Q: The target is a probable glutathione S-transferase from Pentapetalae: MGEVKVIGSSASLFYTRVEWALKLKGVTYEYIQEDLLNKSELLLRSNPVHKKIPVLLHDDKPVAESLVILEYIDETWKGYSLLPQDPYERATARFWAKFVDEKCVIGSWQAMAAEGEAKEKAIESVQEQYAFIEKQIRGKKFFGGEQIGYLDLVMGWKTLWLNAMEEVGIMKLLDPEKFPSLHQWTENFKQIPIIQESMPPQESLVNYFQGSLNYVRSLAANKP

The starting design is a 63-residue minibinder: DDDDDDDDEEFKKLKKILEDLIEQFNDADEILEKMIKILRSYGVSHSLFLKILTLFYFKYFFP

Where does it sit?

A: All structures and binding effects here are predicted, not measured. The binder's third helix lies against target F14, I106, W109 and the helix bearing Y208 through A220. Its second helix meets target L37, Y215 and L219, while target K51 and K52 offer hydrogen bonds.

Q: Should I prioritize E23R/P63Q when choosing binders to make?

A: Yes; predicted binding rises, and both swaps carry forward. At the binder's tip, proline lay against target S9 and S12; glutamine meets target F14 and K52, with a backbone hydrogen bond to K39. Position 23 only grazes target K51 either way, but neither swap is isolated.

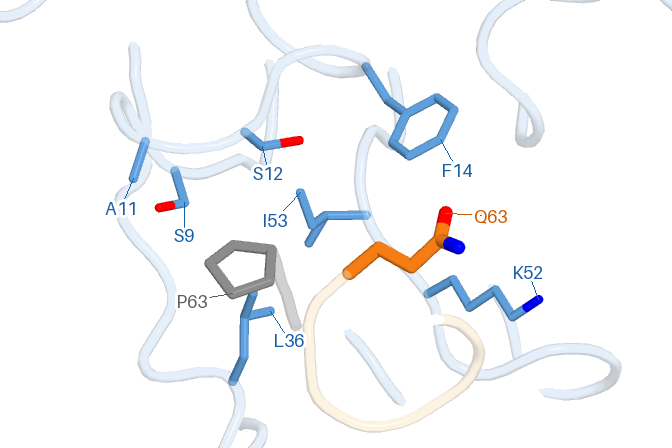
P63Q, old side chain gray and new orange, with target residues including S12, F14 and K52 in blue. In every panel, a dashed line is a polar contact in that particular model; the description keeps to bonds found in a majority of the models.

Q: How does R23Y/Q63D affect binding strength?

A: Predicted strength decreases against the best design so far. Aspartate forms a salt bridge with target K52 but gives up glutamine's packing against F14, while tyrosine only brushes the target. The charge pair may not repay the lost packing.

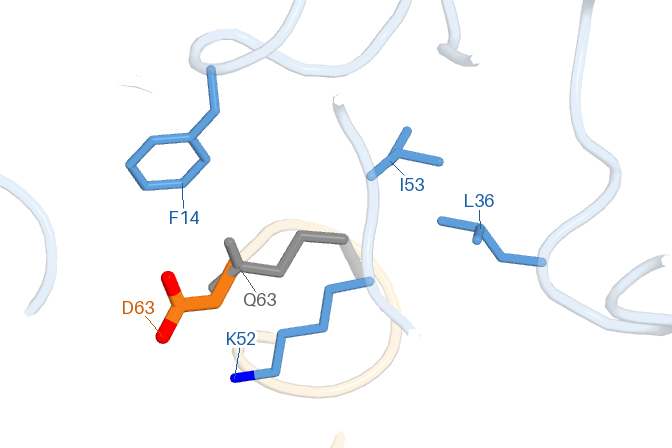
Q63D beside target F14, L36, K52 and I53.

Q: Which way does D4S/I36R move binding?

A: Neither way appreciably, as modelled, so neither swap stays. In helix 2, arginine keeps isoleucine's contact with target L219 and adds a hydrogen bond to the N222 backbone. Serine loses only a faint contact with target K121.

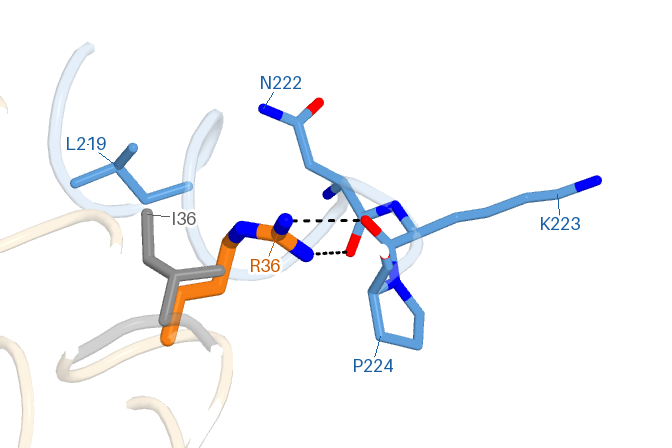
I36R beside target L219, N222, K223 and P224.

Q: Is A28L/Y60W harmful or helpful to the complex?

A: Neither; it is predicted to be roughly neutral and is set aside. Tryptophan trades tyrosine's packing against target K52 for K39 and hydrogen-bonds to the L36 backbone. Leucine, though larger than alanine, only skims target L37.

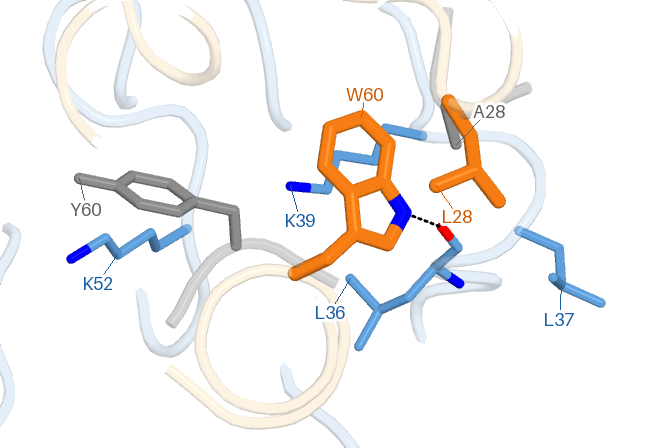
Y60W and A28L near target L36, L37, K39 and K52.

Q: How would you rate I36R/F62I?

A: Most likely beneficial to predicted binding; both swaps stay. Isoleucine 62 keeps the phenylalanine's contacts with target W109 and Y208 and meets S212 instead of F209. Arginine 36 still touches target L219, close to the like charge of K223. Since I36R was in a neutral mutant earlier, F62I is the likelier contributor.

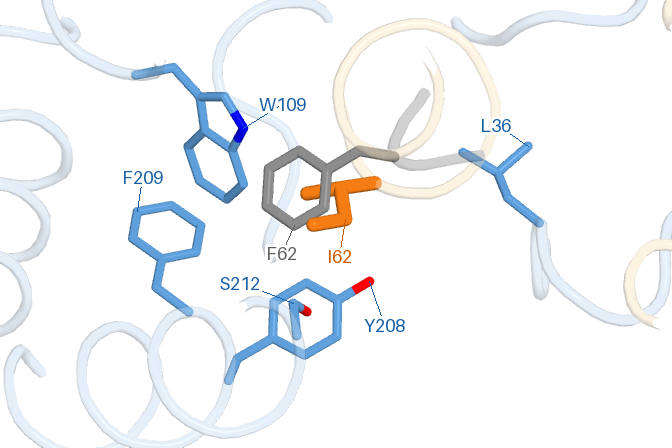
F62I among target W109, Y208, F209 and S212.

Q: Should I prioritize L32A/I62V?

A: No; expected binding falls. Alanine hardly reaches target Y215 and L219, which leucine covered, and valine keeps target W109 but loses Y208 and S212. Both swaps shorten a side chain, probably leaving hydrophobic surface poorly covered.

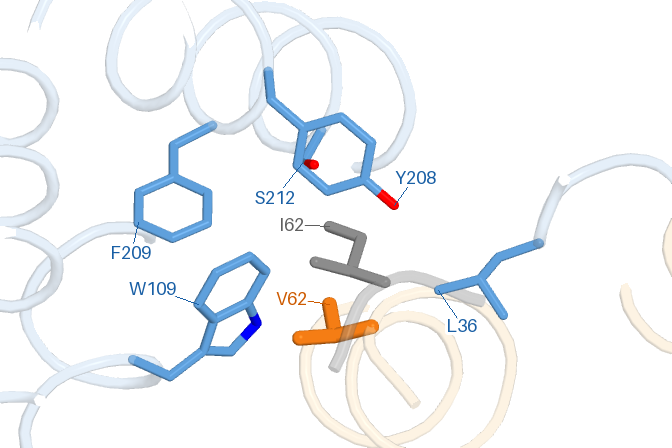
I62V among target W109, Y208, F209 and S212.

Q: What is the impact of F25Y/A28L?

A: Computed binding strength decreases. Loop position 25 keeps its backbone hydrogen bond to target K51, and position 28 still rests on target L37, so their own contacts do not explain the drop.

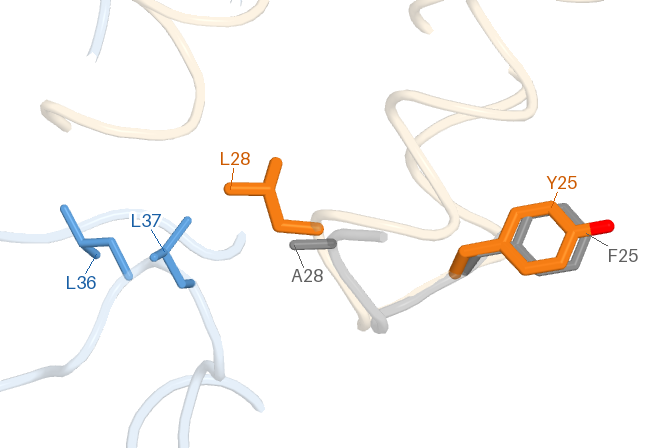
A28L and F25Y with target L36 and L37.

Q: In which direction does S47A/T54A shift binding?

A: Upward: predicted binding improves, making this the best design so far. Alanine 54 keeps the backbone hydrogen bond to target W109 but sheds threonine's packing against A113 and V216. Position 47 only grazes target A118 either way. Smaller side chains may let helix 3 settle better, as binder L50 now reaches target V216.

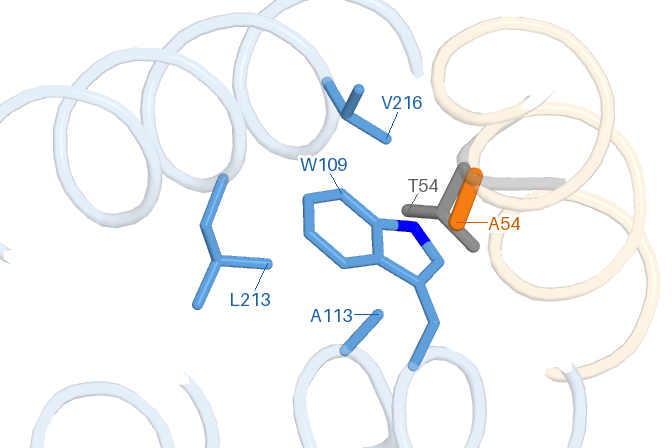
T54A facing target W109, A113, L213 and V216.

Q: Does Q24K/Y57H help or harm?

A: Neither, by prediction, so it is not kept. Histidine preserves tyrosine's packing against target S212, Y215 and V216, losing L37 but hydrogen-bonding to S212, so a smaller ring seems tolerated. Lysine 24 loses a marginal contact with target K51.

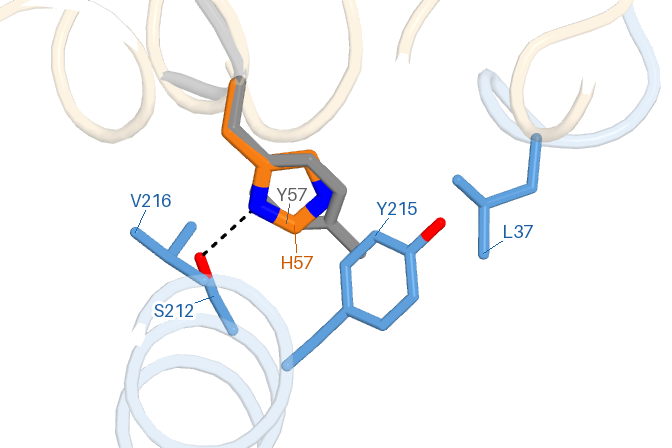
Y57H beside target L37, S212, Y215 and V216.

Q: How does E10T/K59Q rate?

A: Most likely neutral, as computed, and it is left behind. Glutamine hydrogen-bonds to target K52, which lysine only brushed, but helix 2 loses some packing. Position 10 has no lasting target contact in either form.

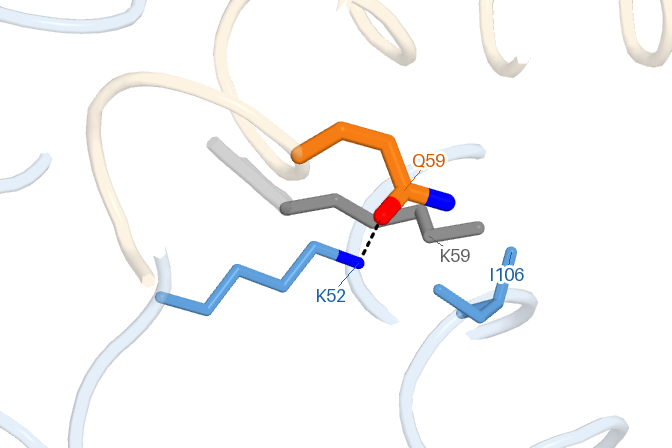
K59Q near target K52 and I106.

Q: Does K51E/Y60K deserve priority?

A: No; predicted binding falls sharply. Lysine 60 loses tyrosine's packing against target K52 and its backbone bond to K39, and may be repelled by those lysines. Glutamate at binder position 51 keeps the backbone bond to target Q110 but loses the packing there.

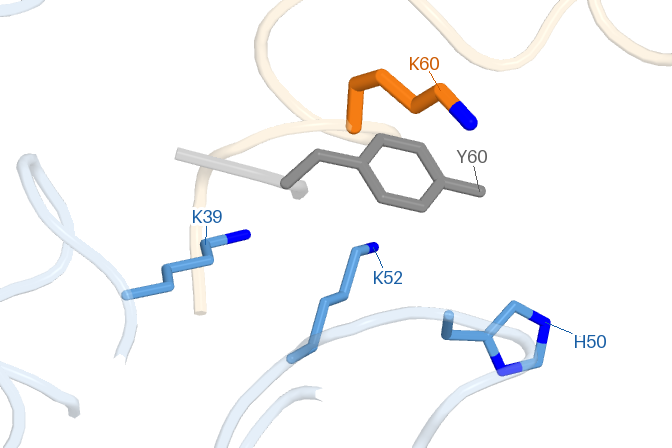
Y60K near target K39, H50 and K52.

Q: What does R23E/A28I do to binding strength?

A: It decreases in the prediction. Binder positions 22, 23 and 25 all lose their backbone hydrogen bonds to target K51, suggesting that the end of helix 1 shifts. Isoleucine rests on target L37, as alanine did.

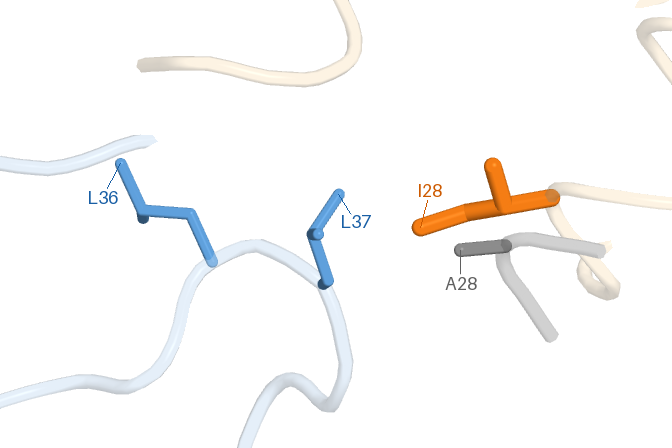
A28I beside target L36 and L37.

Q: Which way does binding go with I62F/Q63H?

A: Downward: modelled binding deteriorates greatly. In the best design so far, glutamine 63 hydrogen-bonds to the backbone of target A11 and L13; histidine loses those bonds and lies against F14, K52 and I53. Phenylalanine trades target S212 for F209. Either swap could contribute.

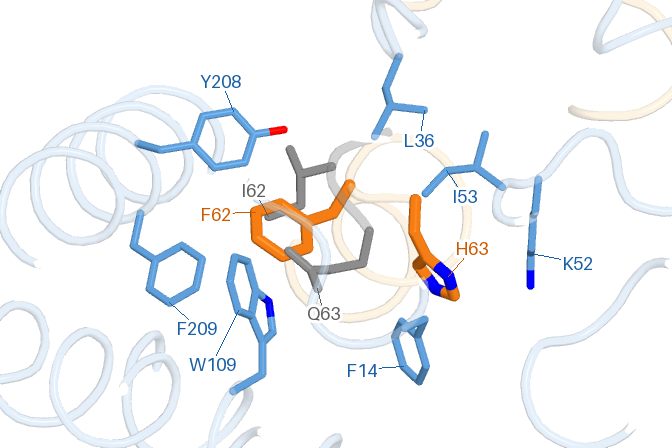
Q63H and I62F among target F14, K52, I53, W109, Y208 and F209.

Q: Is R40K/L53E helpful or harmful?

A: Very harmful, the prediction says. Leucine 53 covered target V216 and L219; glutamate keeps only V216, and a charge on that nonpolar patch is probably costly. Lysine 40 also loses arginine's contact with target P224.

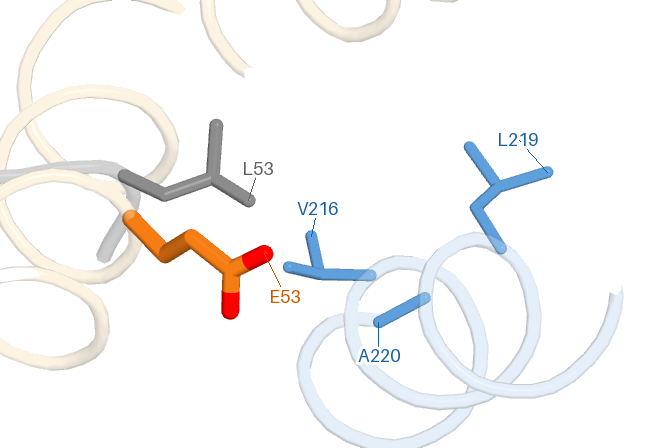
L53E facing target V216, L219 and A220.

Q: What is your rating of L50T/A54L?

A: Most likely very harmful to predicted binding. Threonine gives up leucine's packing against target E115, V216 and R217. Leucine 54 gains target L213 and V216, but its bulk may displace helix 3: binder H46 loses its bond to target E115, and binder F58 leaves target F14.

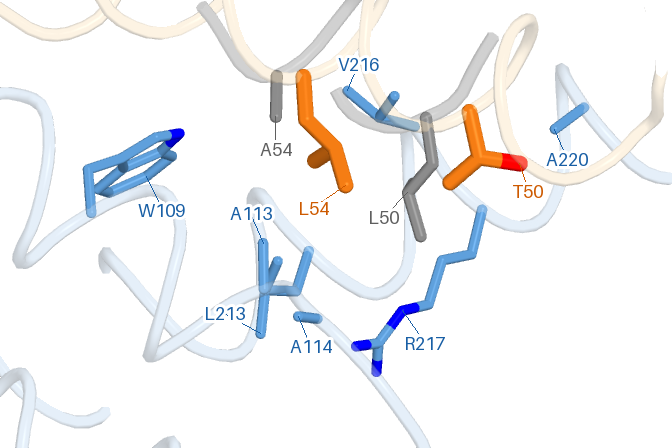
A54L and L50T among target W109, L213, V216, R217 and A220.

Q: Which design is best overall?

A: The one carrying E23R/I36R/S47A/T54A/F62I/P63Q. It is predicted to bind far better than the start, with a confidently modelled interface.

Its sequence is: DDDDDDDDEEFKKLKKILEDLIRQFNDADEILEKMRKILRSYGVSHALFLKILALFYFKYFIQ

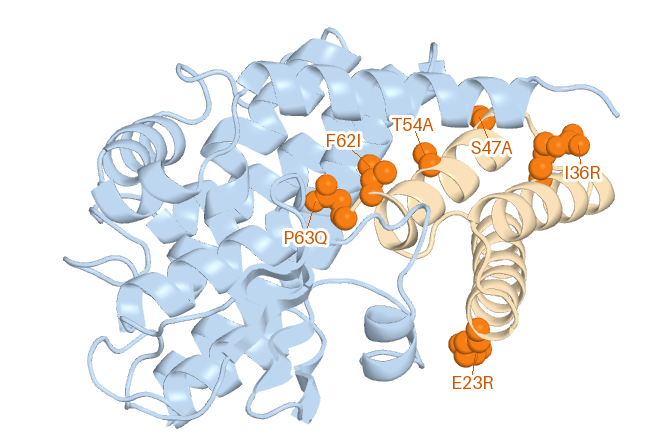
The final complex, target pale blue and binder pale orange, with side chains that differ from the start as orange spheres.

Q: What does this target want from a binder?

A: The predictions favor a hydrophobic face on helix 3: binder L50 and L53 against target V216, a ring at 57 against target Y215, binder F58 against target F14 and W109, and isoleucine at 62 against target W109 and Y208. They favor small alanine at 54, leucine at 32 and an aromatic residue at 60. Polar anchors come from binder Q63, bonding to the backbone of target A11 and L13, and from the binder backbone at 22, 23 and 25, bonding to target K51.

Because the swaps come in pairs, single-position lessons are inferences. With that caution, the predictions favor avoiding charge at 53 or 60, bulk at 54, shorter side chains at 32, 50 and 62, and aspartate or histidine at 63. No mutant that enlarges position 28 shows a predicted gain.